The binder covers a patch of helix and loop on a HEPN domain-containing protein from Planctomycetota, where charged side chains surround a stretch of small and hydrophobic residues. The starting design is a helical minibinder of 70 residues.

Target sequence: MPPWTSQDFLVIAAQRMHAADVLFQYGLYLDAAYIVGYAVECSLKALIMEHTAVEKRSQQLARITRGATMHRPETLVGILHGELGVQLPEKIVERFRRQSFAWSVDLRYETGRGDKNATEALFETARMIYEFVSQQLSGGSS

Starting binder: SLFGSFLEIAENADDYSHEDLVEAIRGQYYFFQAMKSYGKLTEEDIKEYEEIFKKLKEAAEKKKKEEEAQ

The two are predicted to dock like this:
Amino acid sequence: MPPWTSQDFLVIAAQRMHAADVLFQYGLYLDAAYIVGYAVECSLKALIMEHTAVEKRSQQLARITRGATMHRPETLVGILHGELGVQLPEKIVERFRRQSFAWSVDLRYETGRGDKNATEALFETARMIYEFVSQQLSGGSS
Amino acid sequence: SLFGSFLEIAENADDYSHEDLVEAIRGQYYFFQAMKSYGKLTEEDIKEYEEIFKKLKEAAEKKKKEEEAQ
């Protein structure tokens, strides 16, 4: 259902986290890690849309959904910080140093079951981002 | 690596349009600035940024010429 609003992206993020959790419970850690990366992507896109001026939202939506680099969390953080003046909490930023590889589309080409502990770390990071963004969107309601 | 996502783009530049490579350069710059503002850059991170930035710039120029030649 295009066009997607900030709330639509947040709903999608929640759906991806749920799917990833199901995969994790079945020991499919690599698949879970791959899917939870999309939860991070959608959470950050929700925040981008929330901070985009109403008159620019159609263009911004097209950009972040069509751009070949827009599935990468680092690109999305760059838009938030460099274009929208939105900074993530330091605790979330520190996770990028430890886990930026894990959010790459490179995971789609990996074989095997994956690593449980590494995947749990990705889930923790994804949850921190989702909860921060969810609070920001909810805090805007009266 | 902190900039590994951008290195992957540079190493697979043939899969990207000129416009996408320009977005990658811009994205890397803004992400670099974000990490700098948080105080999270090491000397190694800065060297990696500069190396990857050079690769992306060269790839974008090459792709621009290829698209203009069509």
């Amino acid at each position: 259902m295009p066009p997607w609003t900030s709330q639509d992206f947040l709903v999608i993020a929640a759906q991806r986290m749920h799917a990833a959790d199901v995969l994790f419970q079945y020991g499919l850690y690599l698949d879970a890690a791959y899917i939870v990366g999309y939860a991070v992507e959608c959470s950050l896109k929700a925040l981008i849309m929330e901070h985009t001026a109403v008159e620019k939202r159609s263009q911004q939506l097209a950009r972040i959904t069509r751009g070949a680099t827009m599935h990468r969390p680092e690109t999305l953080v760059g838009i938030l910080h460099g274009e929208l003046g939105v900074q993530l909490p330091e605790k979330i930023v520190e996770r990028f140093r430890r886990q930026s590889f894990a959010w790459s589309v490179d995971l789609r080409y990996e074989t095997g079951r994956g690593d449980k502990n590494a995947t749990e770390a990705l889930f923790e990071t994804a949850r921190m981002i989702y909860e921060f963004v969810s609070q920001q969107l909810s805090g805007g309601s009266s | 690596s902190l900039f590994g996502s951008f290195l992957e783009i540079a190493e697979n530049a043939d899969d990207y349009s000129h416009e996408d490579l320009v977005e990658a350069i811009r994205g890397q710059y803004y992400f670099f600035q974000a990490m700098k503002s948080y105080g999270k850059l090491t000397e190694e991170d800065i060297k990696e940024y500069e190396e990857i930035f050079k690769k992306l710039k060269e790839a974008a120029e090459k792709k621009k010429k290829e698209e203009e030649a069509q």

All structures and outcomes here are computed, and none has been tested by experiment. Each candidate makes substitutions in the current lead, the best binder so far, and is compared with it.

## Candidate 1

Q: What does Leu2Asp/Arg26Pro do to the predicted strength of the complex?

A: It weakens it greatly, leaving no reliable binding mode. In the lead, Leu2 rests against target Arg97, and Arg26 forms a salt bridge with target Glu83. Proline removes that charge and may disrupt the binder's second helix, though either substitution could be responsible.

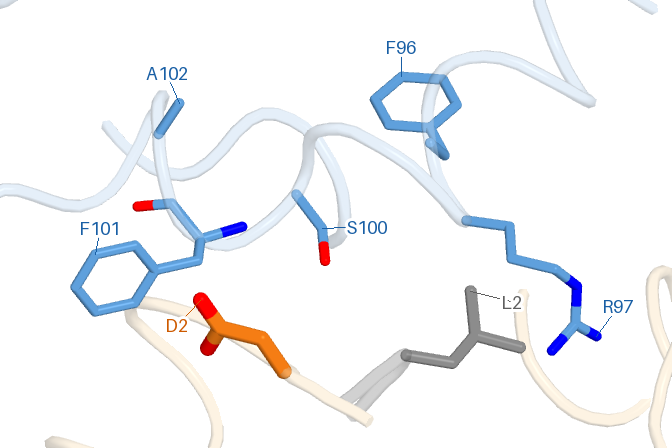
Leu2Asp, overlaid on the earlier pose near target Phe96 and Arg97, with the old side chain gray, the new one orange and target residues blue. In every panel, a dashed line is a polar contact in that particular model; the text counts only contacts that most of the models share.

## Candidate 2

Q: Is Met35Phe/Lys63Gln a gain, a loss or neutral for predicted binding?

A: A gain, and both substitutions enter the lead. Phe35, in the second helix, lies against target Val93 as methionine did, while binder position 63 makes no lasting target contact in either form. Contacts with target His81 and Gln87 are lost elsewhere. A rigid ring may suit the hydrophobic valine, but the contacts neither explain the gain nor assign it to one substitution.

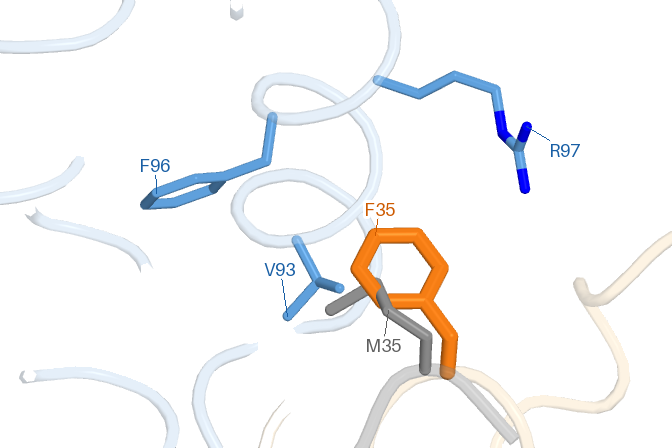
Met35Phe beside target Val93, Phe96 and Arg97.

## Candidate 3

Q: Does the Asp20Trp variant hold the target more tightly?

A: Seemingly not; its predicted grip loosens sharply, and it finds no dependable position. Asp20, early in the second helix, nestles against target Ala68 and hydrogen-bonds to its backbone. Tryptophan cannot accept that bond and is probably too bulky here.

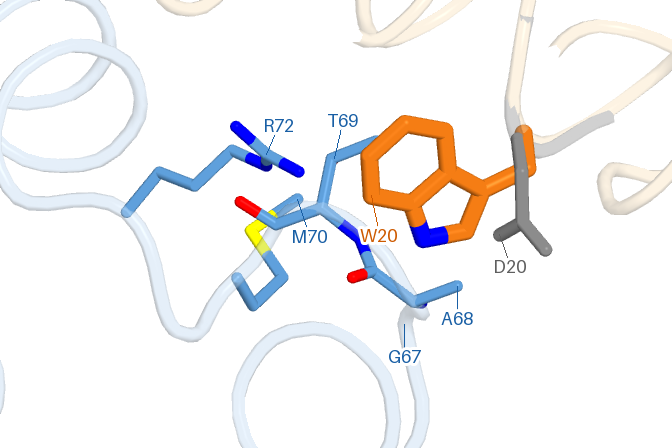
Asp20Trp, overlaid on the earlier pose beside target Gly67, Ala68 and Thr69.

## Candidate 4

Q: Where does Phe35Trp/Lys40Leu land relative to the current lead?

A: Far below it in predicted binding. Trp35 keeps the contact with target Val93, bonds to its backbone and reaches Phe96 and Arg97. Leu40, in a binder loop, keeps the backbone bond to target Arg97 but gives up lysine's salt bridges to Glu90 and Glu94. The lost charge is a plausible cause, although the pair does not isolate it.

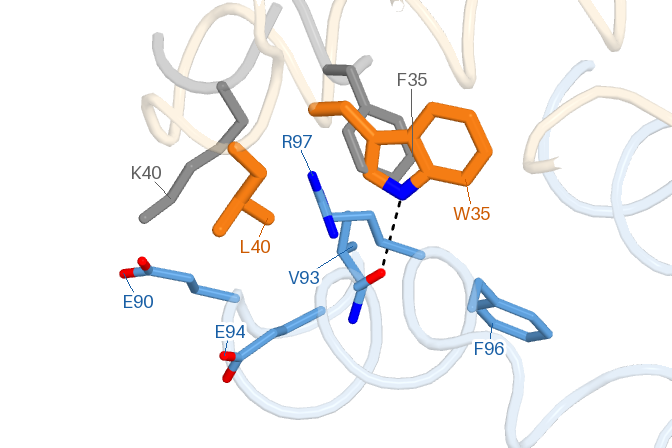
Phe35Trp/Lys40Leu among target Glu90, Val93, Glu94, Phe96 and Arg97.

## Candidate 5

Q: What does Asp20Glu do to the interaction with the target?

A: It loosens the predicted interaction drastically, and no convincing complex forms. Glutamate keeps the charge but adds one carbon. This suggests that the hydrogen bond to the backbone of target Ala68 depends on aspartate's exact reach.

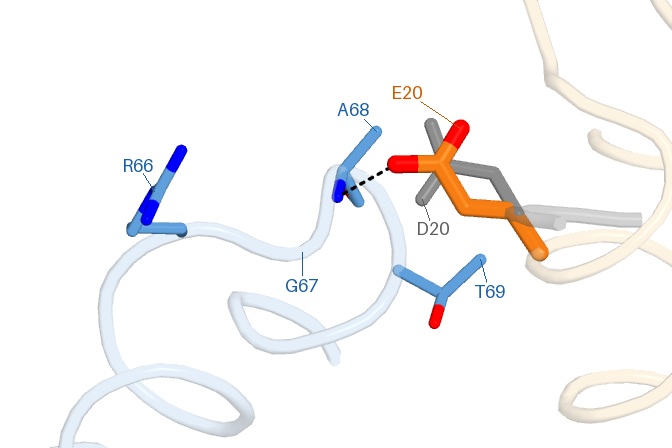
Asp20Glu near target Arg66, Gly67, Ala68 and Thr69.

## Candidate 6

Q: What does Leu2Thr do to the binder's affinity?

A: Nothing meaningful; predicted affinity holds steady, and the lead keeps Leu2. At the binder's N-terminus, threonine trades a nonpolar contact with target Arg97 for a hydrogen bond, while binder Phe35 gains contacts with target Glu94 and Arg97. Arginine offers both a carbon chain and a polar tip, so either partner may serve.

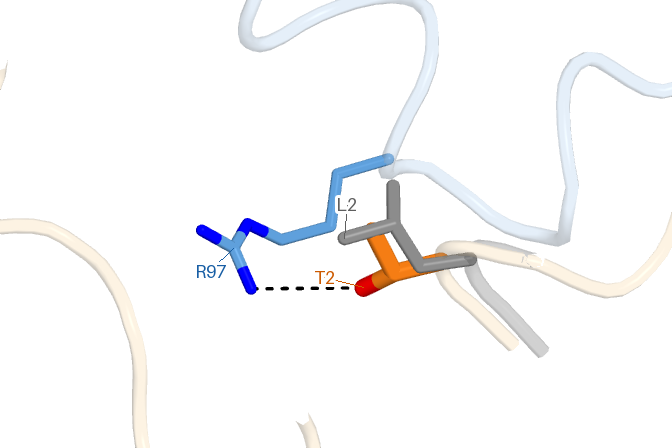
Leu2Thr beside target Arg97.

## Candidate 7

Q: How does Phe31Ile change the strength of the complex?

A: It weakens the modelled complex severely, leaving the binder's placement uncertain. Phe31 extends from the second helix to target Glu74, Val77 and Phe96. Isoleucine is also hydrophobic, but its shorter, branched shape probably cannot fill the same space.

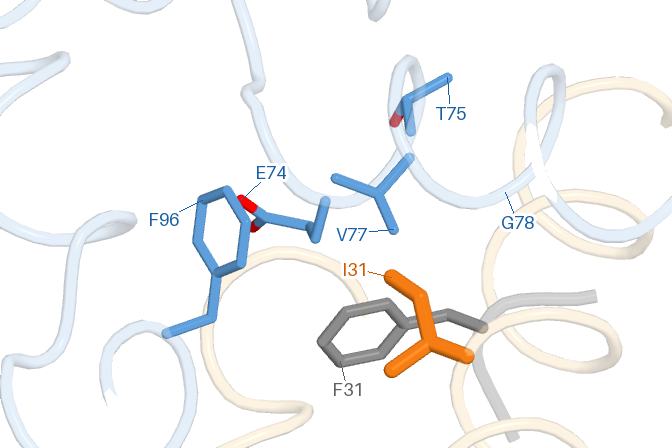
Phe31Ile facing target Glu74, Val77 and Phe96.

## Candidate 8

Q: Does Ser5Tyr count as a gain, a loss or neutral?

A: A loss in predicted binding. Ser5, in the first helix, hydrogen-bonds to target Arg72 through both backbone and side chain. Tyrosine instead leans on target Thr69 and Arg72. Binder Glu8 loses its salt bridge to Arg72, and binder Ile9 loses both its contacts, suggesting that the ring crowds out its neighbours.

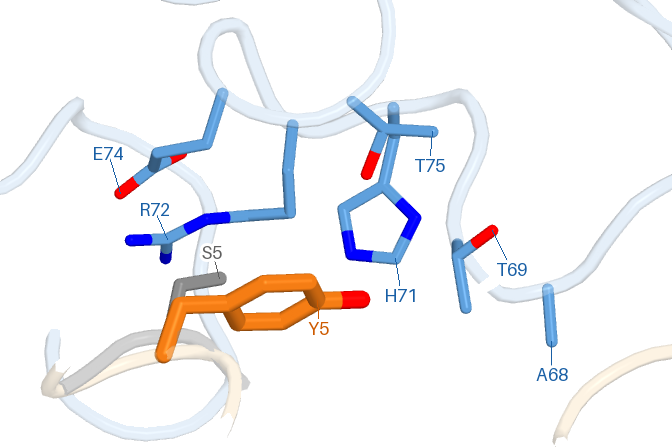
Ser5Tyr near target Thr69, Arg72 and Glu74.

## Candidate 9

Q: Does the Tyr30Phe variant grip the target more tightly?

A: Seemingly not; its predicted grip stays similar, and the lead is unchanged. Both rings reach from the second helix to target Gly78, Gly82 and Glu83, and the salt bridge from binder Arg26 to Glu83 reappears. The tyrosine hydroxyl seems to contribute little.

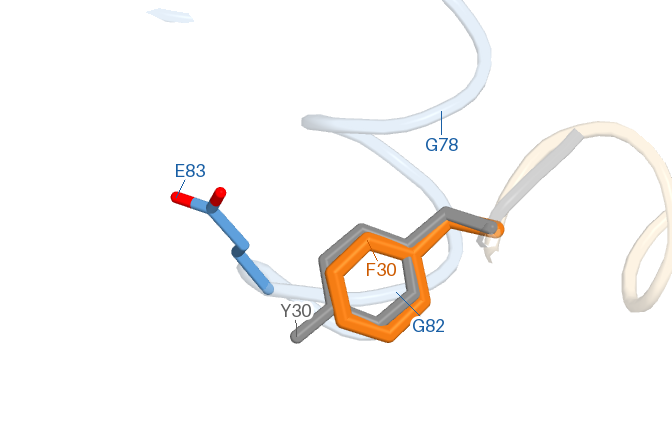
Tyr30Phe over target Gly78, Gly82 and Glu83.

## Candidate 10

Q: Where does Glu23Val stand against the current lead?

A: Far below it in predicted binding, with no trustworthy docking. Glu23, on the second helix, forms a salt bridge with target Arg63 and lies against Met70. Valine lacks the charge and length that probably make this pairing work.

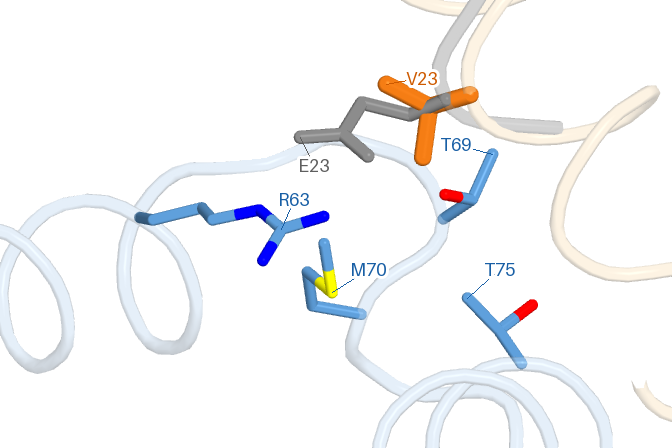
Glu23Val near target Arg63 and Met70.

## Candidate 11

Q: How does Tyr16Pro affect the interaction with the target?

A: It loosens the predicted interaction greatly, and the binder has no clear resting place. From the loop between the first two helices, Tyr16 covers target Ala68 and Thr69 and hydrogen-bonds to Arg72. Proline has neither the reach nor the hydroxyl, and may also reshape the loop.

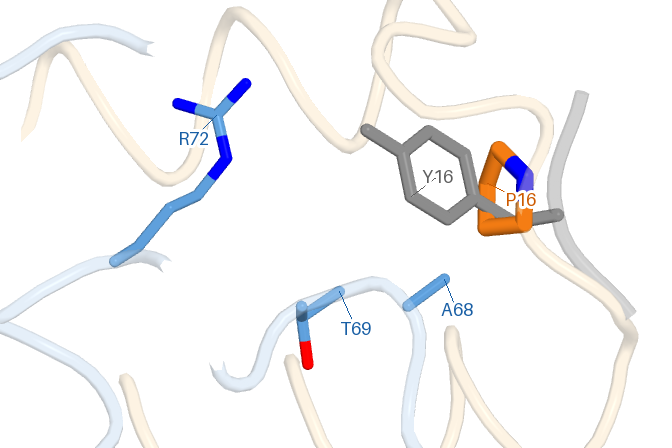
Tyr16Pro beside target Ala68, Thr69 and Arg72.

## Candidate 12

Q: What does Ala24Arg do to affinity for the target?

A: It lowers predicted affinity steeply, and no credible binding mode remains. Ala24, in the second helix, only grazes target Thr69. Such light contact need not mean spare room: arginine probably crowds the target loop and brings positive charge near its Arg72.

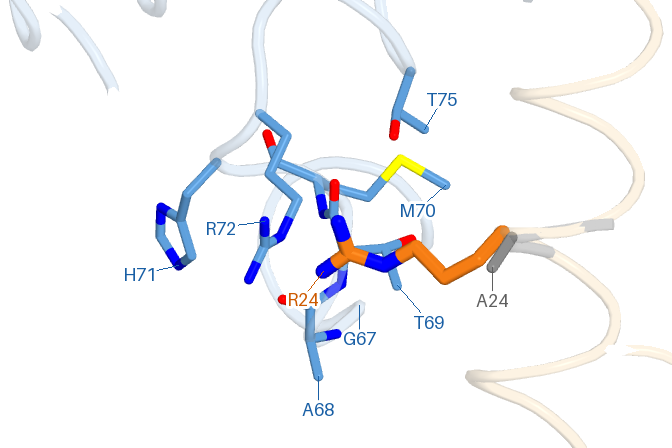
Ala24Arg, overlaid on the earlier pose near target Thr69, Met70 and Arg72.

## Candidate 13

Q: What does Tyr30Asn do to the strength of the complex?

A: It strengthens the predicted complex, and Asn30 joins the lead. Asparagine stays against target Gly78 and Gly82 but no longer touches Glu83. The contacts alone do not explain the gain. Since tyrosine and phenylalanine fare alike, a smaller polar side chain may simply sit more comfortably against these glycines.

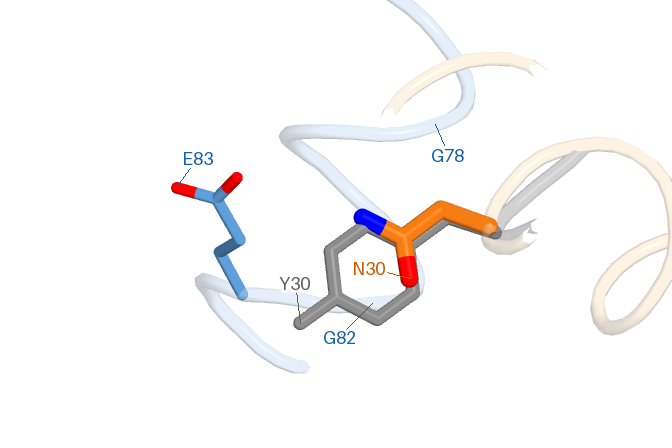
Tyr30Asn facing target Gly78, Gly82 and Glu83.

## Candidate 14

Q: Is Tyr38Asp/Lys40Gln a gain, a loss or neutral for binding?

A: A predicted loss. Binder Tyr38 hydrogen-bonds to target Gln87 and the backbone of Leu88, and covers Glu90 and Val93. Aspartate gives this up and places a negative charge near Glu90. Gln40 loses lysine's salt bridge to Glu90 and only brushes the target. Both changes plausibly hurt on this acidic surface, despite a regained bridge from binder Arg26 to target Glu83.

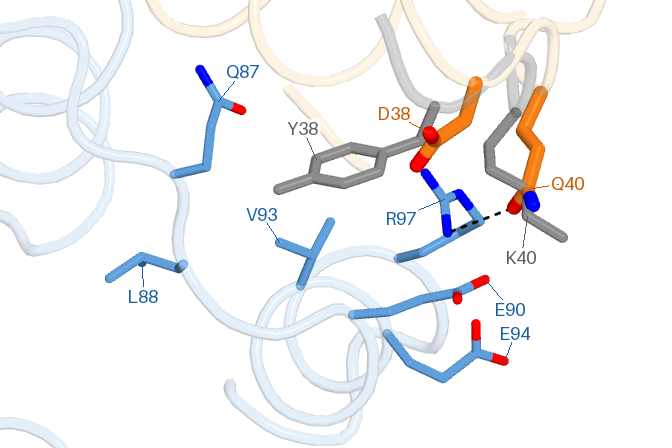
Tyr38Asp/Lys40Gln near target Gln87, Leu88, Glu90 and Val93.

## Candidate 15

Q: Does the Asp20Leu/Gln33Glu variant hold on more tightly?

A: Seemingly not; its predicted grip is far looser, with no settled placement. Leucine cannot make Asp20's hydrogen bond to target Ala68, while binder Gln33 only skims target His81 in the lead. The earlier results at position 20 point toward Asp20Leu, though Gln33Glu may contribute.

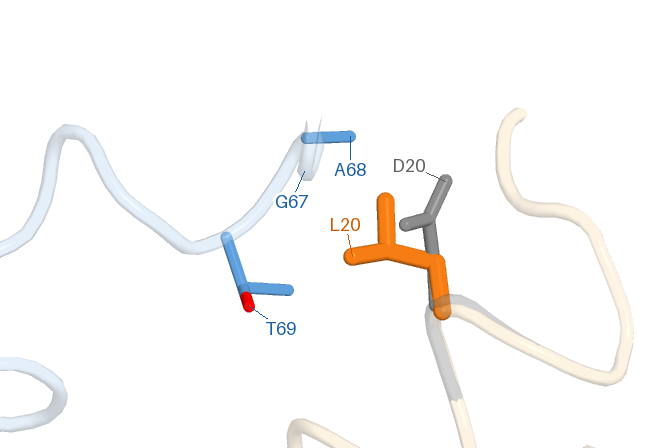
Asp20Leu, overlaid on the earlier pose beside target Gly67, Ala68 and Thr69.

## Candidate 16

Q: Where does Glu23Trp/Asp45Gln fall relative to the current lead?

A: Far below it in predicted binding, without a reliable arrangement on the target. The pair removes the acids from two salt bridges: Glu23 to target Arg63, and Asp45, in the third helix, to target Arg97. The result agrees with Glu23Val but does not reveal each substitution's share.

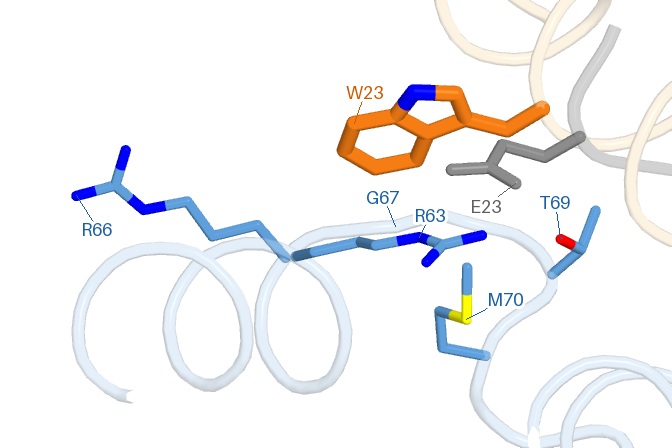
Glu23Trp near target Arg63, Arg66 and Met70.

## Candidate 17

Q: What does Lys40Leu alone do to the interaction?

A: It loosens the predicted interaction severely, and the binder no longer docks convincingly. In the lead, Lys40 forms a salt bridge with target Glu90, lies along Glu94 and bonds through its backbone to Arg97. Every candidate that removes this lysine falls behind, suggesting that the glutamates need a positive partner.

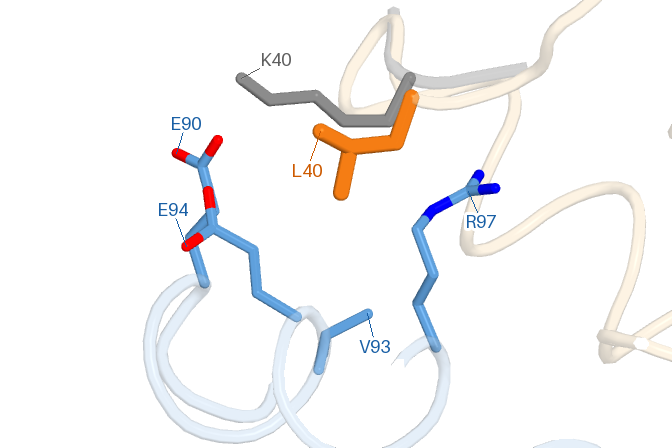
Lys40Leu among target Glu90, Val93, Glu94 and Arg97.

## Candidate 18

Q: What does Ala34Leu do to the binder's affinity?

A: It raises predicted affinity, and Leu34 enters the lead. From the second helix, alanine touches only target His81, whereas leucine also reaches Val77, Leu88 and Val93, apparently filling a hydrophobic hollow. Binder Arg26 and Asn30 gain polar bonds to target Glu83, and binder Ser37 to His81, while contacts with target Thr69, Gly82 and Gln87 are lost.

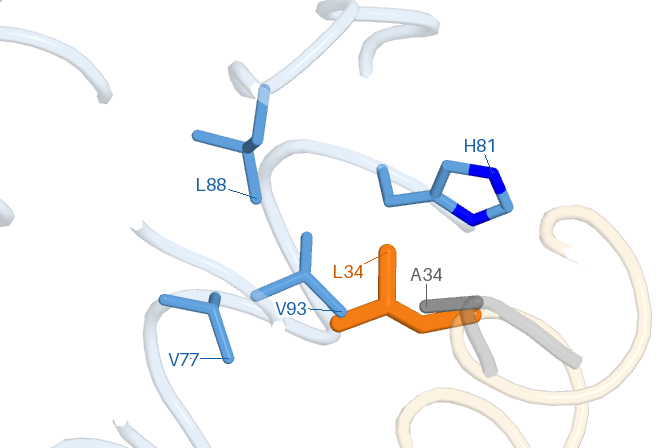
Ala34Leu among target Val77, His81, Leu88 and Val93.

## What the target asks of a binder

The best design overall carries Tyr30Asn/Ala34Leu/Met35Phe/Lys63Gln. Its interface is confidently modelled, and its predicted binding is far better than the starting design's.

Final binder: SLFGSFLEIAENADDYSHEDLVEAIRGQYNFFQLFKSYGKLTEEDIKEYEEIFKKLKEAAEKQKKEEEAQ

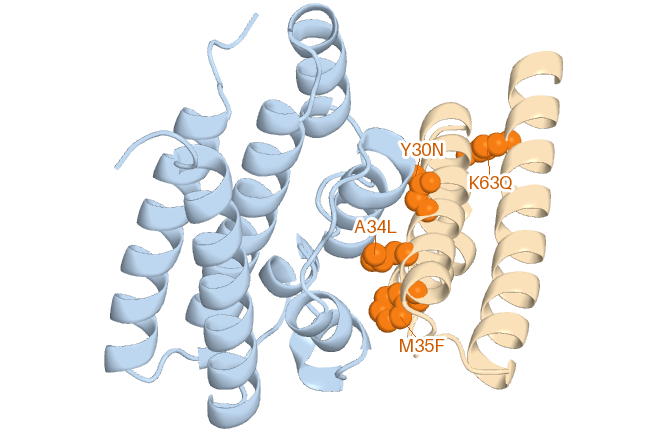
The final complex, with the target pale blue, the binder pale orange and side chains that differ from the start as orange spheres.

The predictions favor a hydrophobic centre on the binder's second helix: an aromatic ring at 31 against target Val77 and Phe96, and leucine at 34 reaching Leu88 and Val93. Phe35 fits alongside, although its separate contribution is unknown. Position 30 does better with small, polar asparagine than with a ring, while position 2 tolerates leucine or threonine.

Along the target loop from Ala68 to Arg72, the predictions favor a close fit, with small side chains at binder positions 5 and 24, tyrosine at 16 and the short acid of Asp20. Around the rim they favor complementary charges: binder Glu23 for target Arg63, and binder Lys40 for target Glu90 and Glu94. Tyr38 and the salt bridges of Glu8, Arg26 and Asp45 also persist in the final binder, though none is tested alone.

On this evidence, avoid adding bulk against the target loop, replacing Asp20 or Phe31 even with similar residues, neutralizing Glu23 or Lys40, placing an acid beside target Glu90, or introducing proline at the interface.